Target, DUF6293 domain-containing protein: MGKKKLIKYFLREKPSMMLVRLRDKSKPRYPSIIAKEVDCTYAHTVRVLQELEKHGLITFEKKGRRKIIRLTKEGQEIADSLLKLINLLEK

Starting minibinder: SEEELRRLIKEILAEIPEEELPEEEYSEEEIERMIDAQIELMRKFARMGPSVLRAFAFIFGSDILTPEQLERLREAAEEIYRKENQ

Here is the predicted structure of the unmutated complex.
């Protein structure tokens, strides 16, 4: 069902949700985990994450064979504000 | 200015087709809170200075925003930044 949501008039939903999910620092954040959490294909998730890196909101850090994702200072500030807005939009 | 940004956001919301509105009603207070939160988010983008442009359209793009509307939002946010850093 195509839901009528206000979020699409304020935000691009998938990039916003991926950035918000990166606020959780209790576990290493990998692209596969983010894809599962936001219900996106792996390929789509990687494309969005690469754009977020391009725009300075995240970095990739190599840890062994894997790359973990970290928010930049700018990414953290945006992610915090995005969460506030998303919570209001999804009442 | 913040007043111009608030007016622009309200213009965009008023253009939502009735068939695309959520079934749930939002009170005037809830709508103002949503607008306040979006303004706060845009102020954070403006405070980032040169990186604002690289991130702005990627996060704020939507199916109904025209390039002109996005530019108006960006300009309003940058005006807020200039005033705060005078």
């Amino acid at each position: 069902m195509g839901k009528k949501k206000l979020i699409k008039y304020f935000l691009r939903e998938k990039p916003s949700m991926m950035l918000v999910r990166l606020r959780d620092k209790s576990k290493p954040r990998y692209p596969s985990i983010i894809a599962k959490e936001v219900d996106c294909t792996y390929a789509h998730t990687v494309r969005v994450l690469q754009e977020l890196e391009k725009h300075g909101l995240i970095t990739f850090e190599k840890k062994g064979r894997r790359k973990i994702i970290r928010l930049t200072k700018e990414g953290q500030e945006i992610a915090d504000s995005l969460l506030k807005l998303i919570n209001l939009l999804e009442k | 200015s913040e007043e111009e940004l608030r007016r622009l956001i309200k213009e965009i919301l008023a253009e939502i087709p009735e068939e695309e509105l959520p079934e749930e009603e939002y009170s005037e207070e809830e709508i103002e809170r949503m607008i306040d939160a979006q303004i706060e988010l845009m102020r954070k983008f403006a405070r980032m200075g040169p990186s604002v442009l690289r991130a702005f359209a990627f996060i704020f793009g939507s199916d109904i925003l025209t390039p002109e509307q996005l530019e108006r939002l960006r300009e309003a946010a940058e005006e807020i930044y200039r005033k705060e850093n005078q």

Nothing here was measured; every structure and every effect on binding is a prediction.

## Mutant 1: positions 26 and 38

The binder substitutions were Tyr26 to Arg and Gln38 to Val. Tyr26, in a loop, had rested against target Leu6 and Lys91 and hydrogen-bonded to the Leu89 backbone, while Gln38, in helix 2, had touched target Phe10. Predicted binding was essentially unchanged, so the starting design remained the parent sequence.

Arg26 kept the packing and hydrogen-bonded to the target backbone at Leu88, Leu89 and Lys91, and Val38 met target Phe10 and Leu85. The added bonds may have done little more than replace bonds to water.

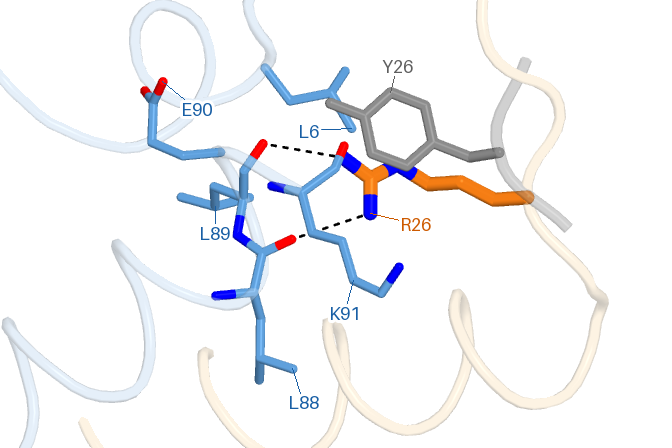
Tyr26 to Arg, with the old side chain gray, the new one orange, and target residues including Leu6, Leu89 and Lys91 blue. Only one of the repeated predictions is pictured each time, with dashes for its possible hydrogen bonds; a bond that most other predictions lack is treated as absent in the text.

## Mutant 2: positions 17 and 55

Pro17 to Phe changed a loop residue with no consistent target contact, and Ala55 to Ser changed a helix 3 residue lying against target His55. The predicted effect was neutral, and neither was kept.

Phe17 reached target Leu6 and Ser55 added a hydrogen bond to His55, while the backbone bond between binder Gly61 and target Arg12 disappeared. Gains and losses may have cancelled.

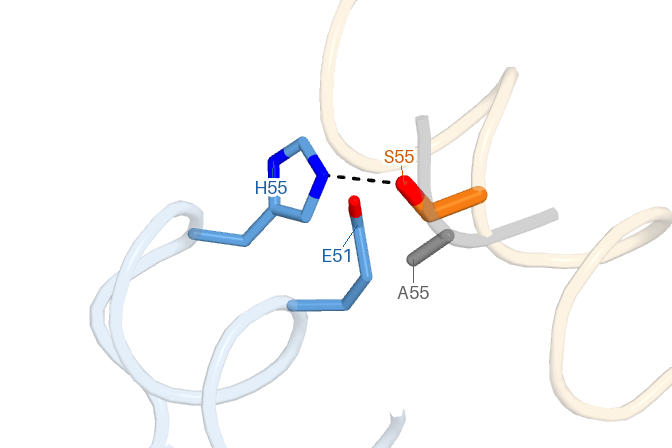
Ala55 to Ser beside target Glu51 and His55, with the old binder overlaid on the new pose.

## Mutant 3: positions 16 and 48

Ile16 to Met was paired with Met48 to Glu. Loop residue Ile16 had touched target Tyr9, and Met48, in helix 2, had lain against target Glu74 and Ile78. This mutant was a poorer predicted binder and was dropped.

Met16 still met Tyr9, but Glu48 lost Ile78 and put a negative charge near target Glu74 and Glu77. The salt bridge from binder Glu30 to target Lys91 also went. Repulsion between the acidic side chains was the likeliest cause, although Glu48 was not tested alone.

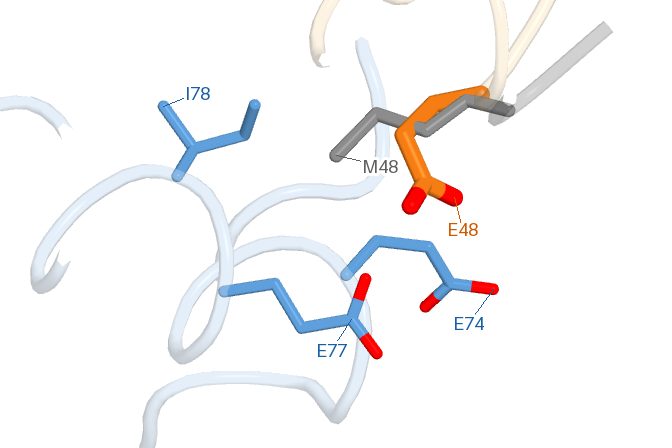
Met48 to Glu with target Glu74, Glu77 and Ile78.

## Mutant 4: positions 21 and 60

This mutant combined Leu21 to Ile, in a loop, with Phe60 to Leu, in helix 3. Leu21 had only brushed target Lys4, and Phe60 had grazed target Phe10 and Leu11. Predicted binding stayed level, and the parent sequence stood.

Ile21 had no lasting contact, and Leu60 remained marginal. Binder Arg47 gained a salt bridge to target Glu77, while Gly61 lost its bond to target Arg12. Both substituted side chains probably contributed little in this pose.

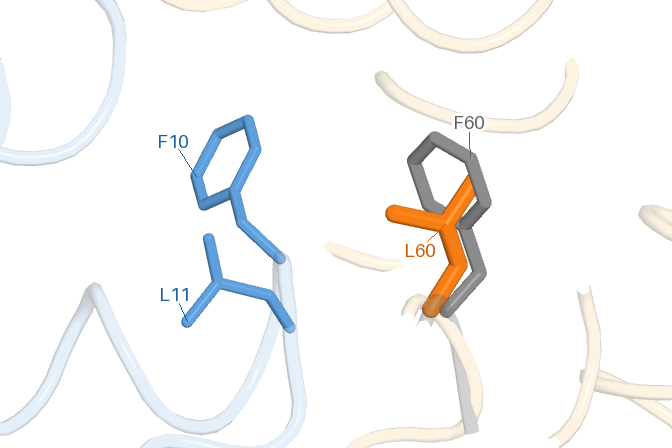
Phe60 to Leu near target Phe10 and Leu11.

## Mutant 5: positions 20 and 62

Both substitutions fell in loops: Glu20 to Leu and Ser62 to Gln. Glu20 had lightly touched target Lys4 and Tyr9, while Ser62 had sat against Tyr9 and hydrogen-bonded to the target's Lys8 backbone. The predicted effect was negative, and the pair was discarded.

Leu20 leaned on Tyr9 and bonded to it through its own backbone. Gln62 lost the serine's contacts and merely grazed target Arg12, whose bond to binder Gly61 vanished. Glutamine may have been too long for the serine's niche, or position 20 may have disfavored a hydrophobic side chain.

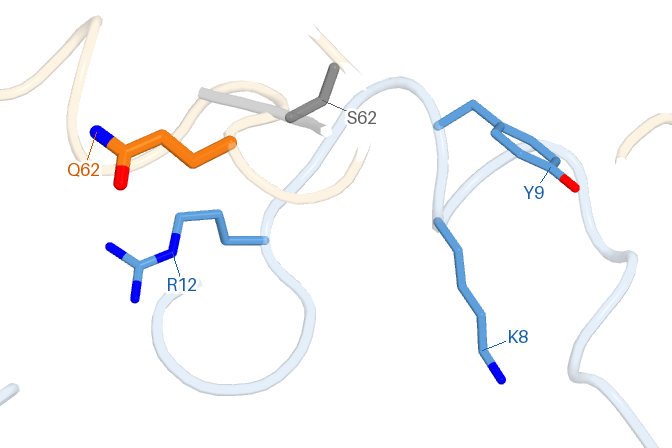
Ser62 to Gln with target Lys8, Tyr9 and Arg12.

## Mutant 6: positions 44 and 64

Lys44 to Arg altered a helix 2 contact with target Ser81, and Ile64 to Leu altered a loop contact with target Tyr9. The result was a comparable predicted binder and was not carried forward.

Arg44 formed a salt bridge with target Glu77 and a hydrogen bond with Ser81, while Leu64 touched target Lys8 and Tyr9. Binder Phe60 also engaged target Arg12 and Pro15. The contacts did not explain the lack of gain.

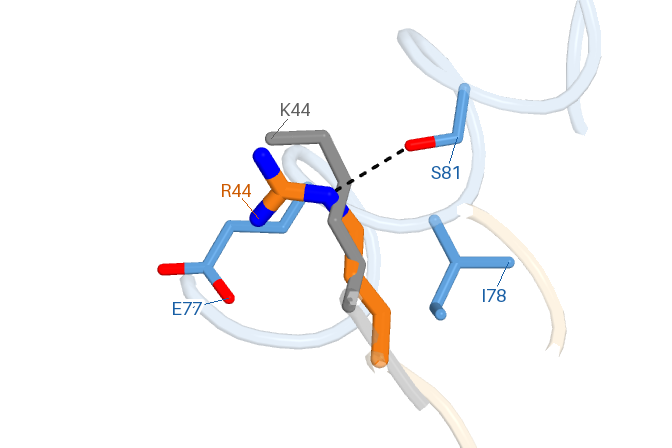
Lys44 to Arg with target Glu77, Ile78 and Ser81.

## Mutant 7: positions 19 and 26

Glu19 to Lys accompanied Tyr26 to His. The loop backbone at Glu19 had bonded to target Lys4, and Tyr26 had contacted target Leu6, Leu89 and Lys91. There was no clear predicted effect, and the parent sequence was retained.

Lys19 kept the Lys4 bond despite the charge reversal, presumably because that bond used no binder side chain. His26 held only Leu6, suggesting that the tyrosine's other contacts were dispensable.

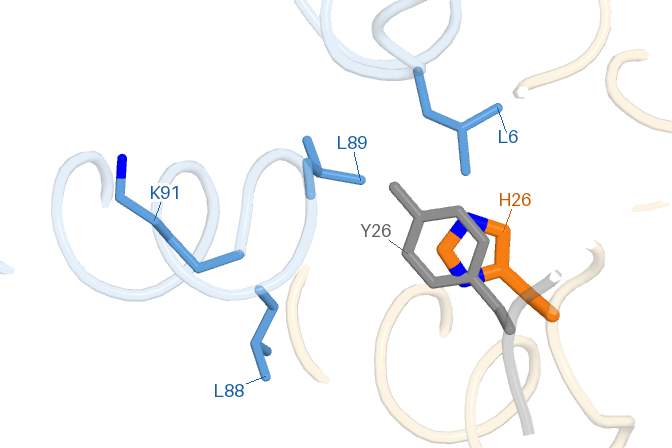
Tyr26 to His with target Leu6, Leu88, Leu89 and Lys91.

## Mutant 8: positions 20 and 62

Glu20 to Trp replaced the residue skimming target Lys4 and Tyr9, and Ser62 to Val replaced the one contacting Tyr9 and the target's Lys8 backbone. Together they were predicted to impair binding and were set aside.

Trp20 made only the same faint contacts. Val62, which has no hydroxyl, lay against target Arg12 instead, and binder Gly61 again lost its bond there. As in mutant 5, either the missing serine or a hydrophobic residue at 20 could have been responsible.

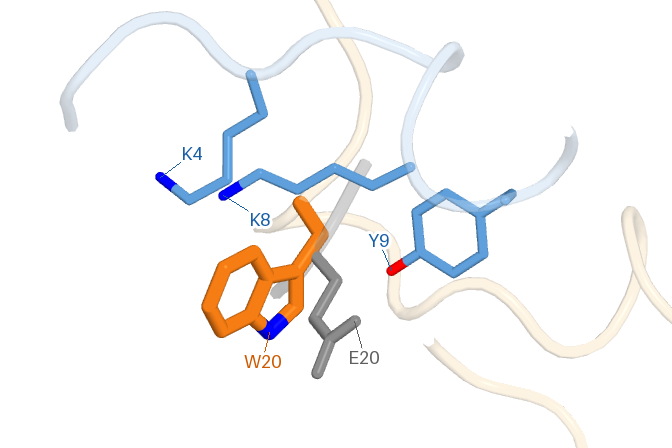
Glu20 to Trp near target Lys4, Lys8 and Tyr9.

## Mutant 9: positions 19 and 55

Glu19 to Ser and Ala55 to Gly shrank residues that had contacted target Lys4 and His55, respectively. Predicted binding was about the same, and neither was adopted.

Ser19 preserved the backbone bond to Lys4, whereas Gly55 hardly reached His55. The alanine's methyl group appeared to contribute little.

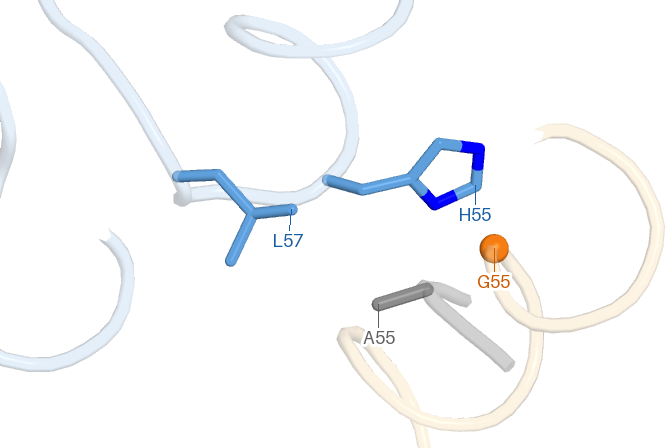
Ala55 to Gly beside target His55 and Leu57.

## Mutant 10: positions 16 and 58

The substitutions were Ile16 to Phe and Phe58 to Gln. Ile16 had touched target Tyr9. Phe58, in helix 3, had nestled among target Pro15, Val48, Glu51 and Leu52, with its backbone bonded to target Arg12. The predicted effect was neutral, leaving the parent sequence in place.

Phe16 stayed on Tyr9, and Gln58 kept only the backbone bond. New contacts, including binder Leu21 with Tyr9 and binder Met48 with target Leu57, may have offset the loss of the ring.

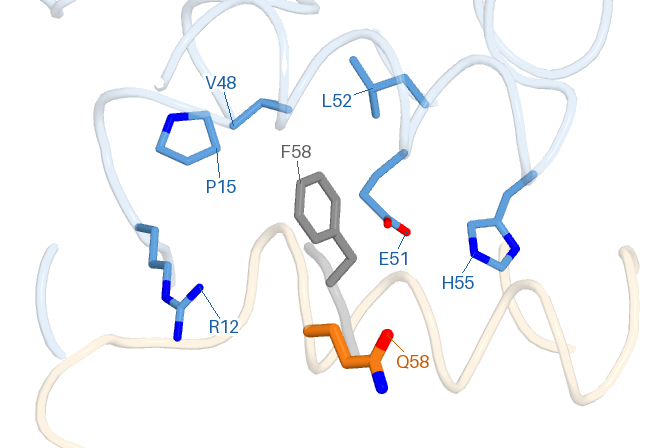
Phe58 to Gln with target residues including Arg12, Pro15, Val48, Glu51 and Leu52.

## Mutant 11: positions 22 and 40

Pro22 to Gln changed a loop residue resting on target Leu6, and Glu40 to Gln neutralized a helix 2 residue salt-bridged to target Lys84. This mutant was a similar predicted binder and was not retained.

Neither glutamine held a regular target contact, and binder Gly61 lost its bond to target Arg12. These interactions were probably minor, as surface salt bridges often are.

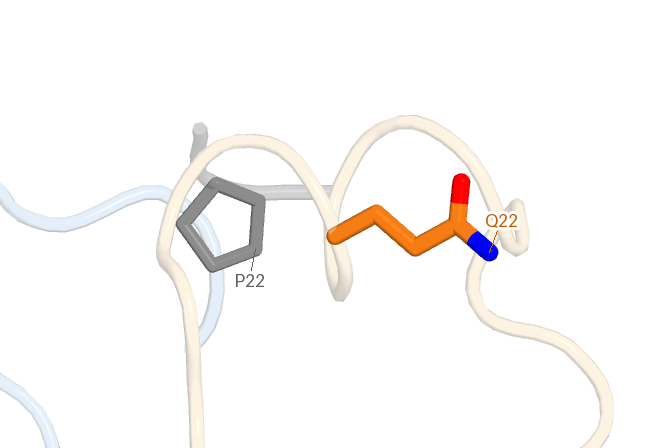
Pro22 to Gln, with the old binder overlaid on the new pose and no target residue near enough to draw.

## Mutant 12: positions 20 and 21

Glu20 to Ser and Leu21 to Lys changed neighbors that had both grazed target Lys4, with Glu20 also brushing target Tyr9. Predicted binding held steady, and the parent sequence stayed.

The Ser20 backbone bonded to Tyr9, while Lys21 remained peripheral. Set beside mutants 5 and 8, this suggested that position 20 could give up its charge, at least for a small polar residue.

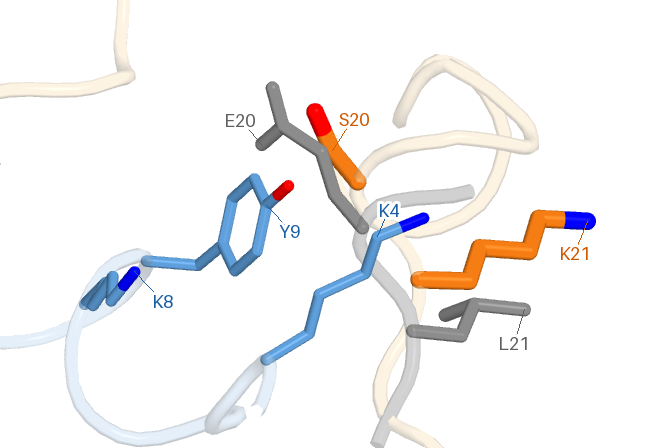
Glu20 to Ser and Leu21 to Lys near target Lys4, Lys8 and Tyr9.

## Mutant 13: positions 38 and 48

Gln38 to Met and Met48 to Asn both lay in helix 2. Gln38 had touched target Phe10, and Met48 had touched target Glu74 and Ile78. The pair was predicted to improve binding, and this mutant became the parent sequence.

Met38 spanned target Phe10 and Leu85, while Asn48 stayed against Glu74 and hydrogen-bonded to target Glu77. Binder Ile12, Pro17 and Val52 gained contacts with target Phe10, Tyr9 and Leu57, respectively, though Ser62 lost its bond to target Lys8. Methionine plausibly suited the hydrophobic patch and asparagine the acidic one. Neither was isolated, and Val38 had reached the same partners in mutant 1 without benefit.

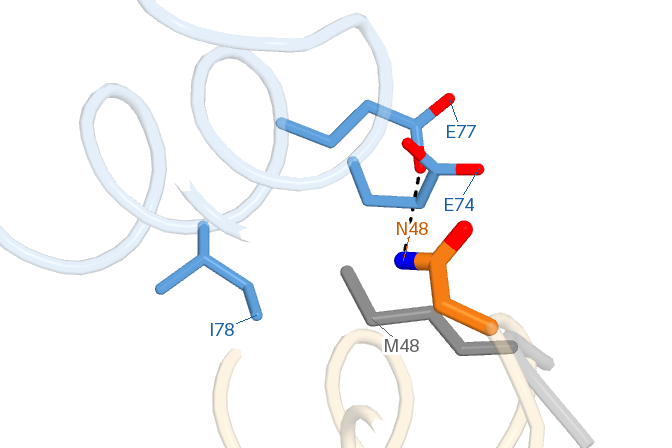
Met48 to Asn with target Glu74, Glu77 and Ile78.

## Mutant 14: positions 48 and 58

Asn48 to Arg was combined with Phe58 to Glu. Asn48 had contacted target Glu74 and Glu77, and Phe58 had covered target Pro15, Val48, Glu51 and Leu52. The predicted effect was positive, and both entered the parent sequence.

Arg48 formed a salt bridge with Glu74 and hydrogen-bonded to the backbone of target His55. Glu58 gave up the ring's packing but bonded through its backbone to target Arg12. Binder Glu20 and Lys44 gained hydrogen bonds to target Tyr9 and Ser81, respectively. Charge complementarity at 48 was the likely reason, fitting the trend from Glu through Asn to Arg, although Glu58 may have contributed.

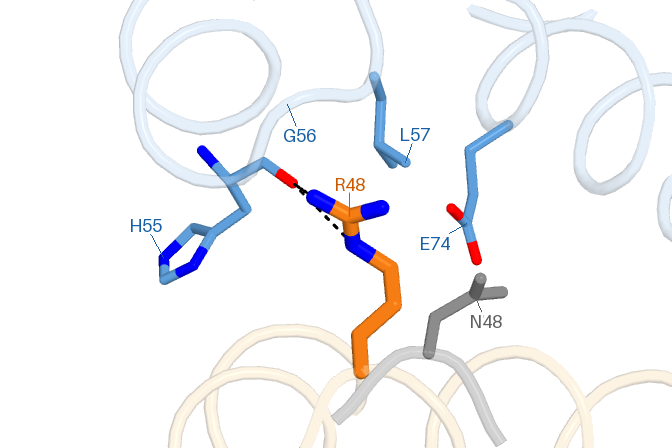
Asn48 to Arg with target His55, Gly56, Leu57 and Glu74, the old binder overlaid on the new pose.

## Mutant 15: positions 20 and 60

This mutant carried Glu20 to Phe and Phe60 to Val. By now, Glu20 had a salt bridge to target Lys8 and a hydrogen bond to target Tyr9, and Phe60 sat among target Pro15, Ser16, Leu19, Leu52 and Leu82. The result was a poorer predicted binder and was discarded.

Phe20 touched Tyr9 without either polar interaction. Val60 retained Pro15, Ser16 and a backbone bond to target Arg12, but reached none of the leucines. Both losses could have mattered. Leu60 had been tolerated in mutant 4, perhaps because the position was then scarcely engaged.

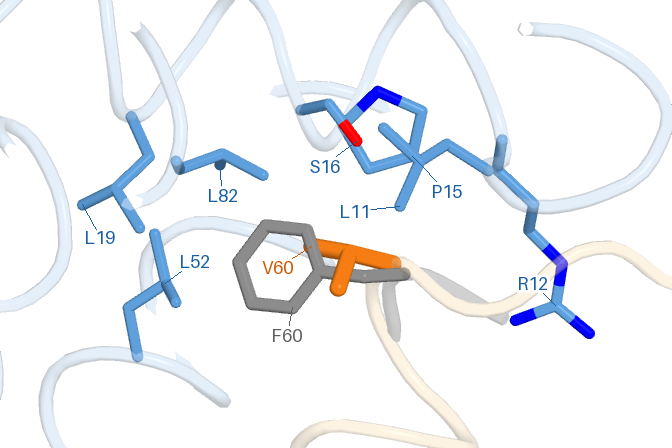
Phe60 to Val with target residues including Pro15, Ser16, Leu19, Leu52 and Leu82.

## Mutant 16: positions 21 and 65

Leu21 to Phe and Leu65 to Trp enlarged two loop residues. Leu21 had skimmed target Lys4 and Leu6, and Leu65 had just reached target Tyr9 and Phe10. This was a better predicted binder and became the parent sequence.

Phe21 settled against Leu6, while Trp65 lay on Phe10 and hydrogen-bonded to the Tyr9 backbone. Binder Ile16 gained contact with Leu6 as Pro22 lost it, and Tyr26 lost its bond to target Leu89. The rings probably filled space that the leucines had left open, though their separate shares were unknown.

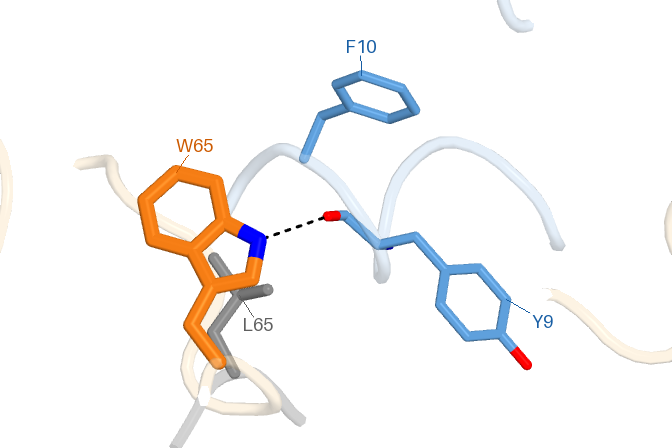
Leu65 to Trp beside target Tyr9 and Phe10.

## Mutant 17: positions 17 and 64

Pro17 to Val was paired with Ile64 to Leu. Both loop residues had touched target Tyr9, and Ile64 had also met target Lys8. The substitutions were predicted to impair binding and were not kept.

Val17 had no persistent contact, and Leu64 held only Tyr9. Binder Glu20 lost its salt bridge to Lys8, and binder Ala57 its backbone bond to target Arg12. Proline's rigidity may have helped position the loop. However, Phe17 and Leu64 had each appeared in neutral mutants, so any cost probably depended on the changed surroundings or on valine itself.

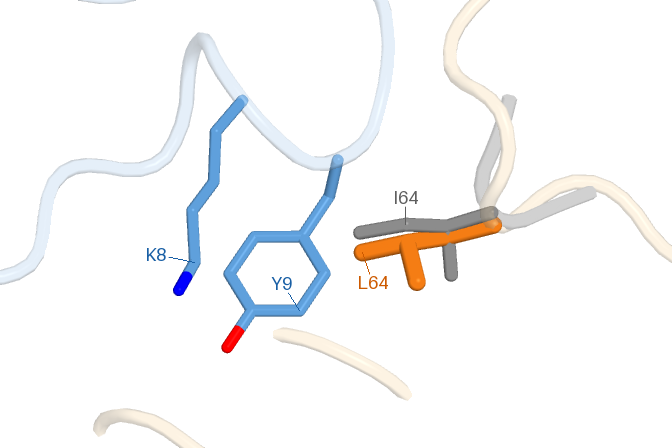
Ile64 to Leu beside target Lys8 and Tyr9.

## What the predictions favored

Mutant 16 was the best design and a far better predicted binder than the start. It carried Leu21 to Phe, Gln38 to Met, Met48 to Arg, Phe58 to Glu and Leu65 to Trp.

Final sequence: SEEELRRLIKEILAEIPEEEFPEEEYSEEEIERMIDAMIELMRKFARRGPSVLRAFAEIFGSDIWTPEQLERLREAAEEIYRKENQ

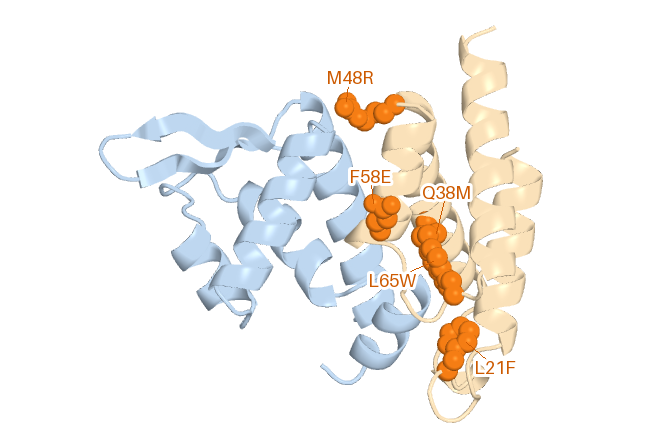
The final complex, with the target pale blue, the binder pale orange and side chains that differ from the start as orange spheres.

The predictions favored hydrophobic cover over target Leu6, Tyr9 and Phe10, supplied by aromatic rings at binder positions 21 and 65 and methionine at 38, alongside Ile9, Leu13, Ile16 and Pro17. Binder Met34, Ala37, Leu41 and Phe45 extended this nonpolar face along the target helix from Ile78 to Leu89. Near target Glu74 and Glu77, the preference at binder position 48 was for a hydrogen-bond donor, ideally a positive one. The models also favored a large hydrophobic residue at 60, serine at 62 and a polar residue at 20, with the binder backbone from 57 to 61 holding target Arg12.

Because substitutions came in pairs, these preferences remained inferences. The predictions argued against an acid at binder position 48, a hydrophobic residue at 20, larger residues at 62, and valine at 17 or 60 once those positions were engaged. Positions 19, 22, 26, 40, 55 and 58 tolerated the changes tried, and extra hydrogen bonds or salt bridges did not reliably improve predicted binding.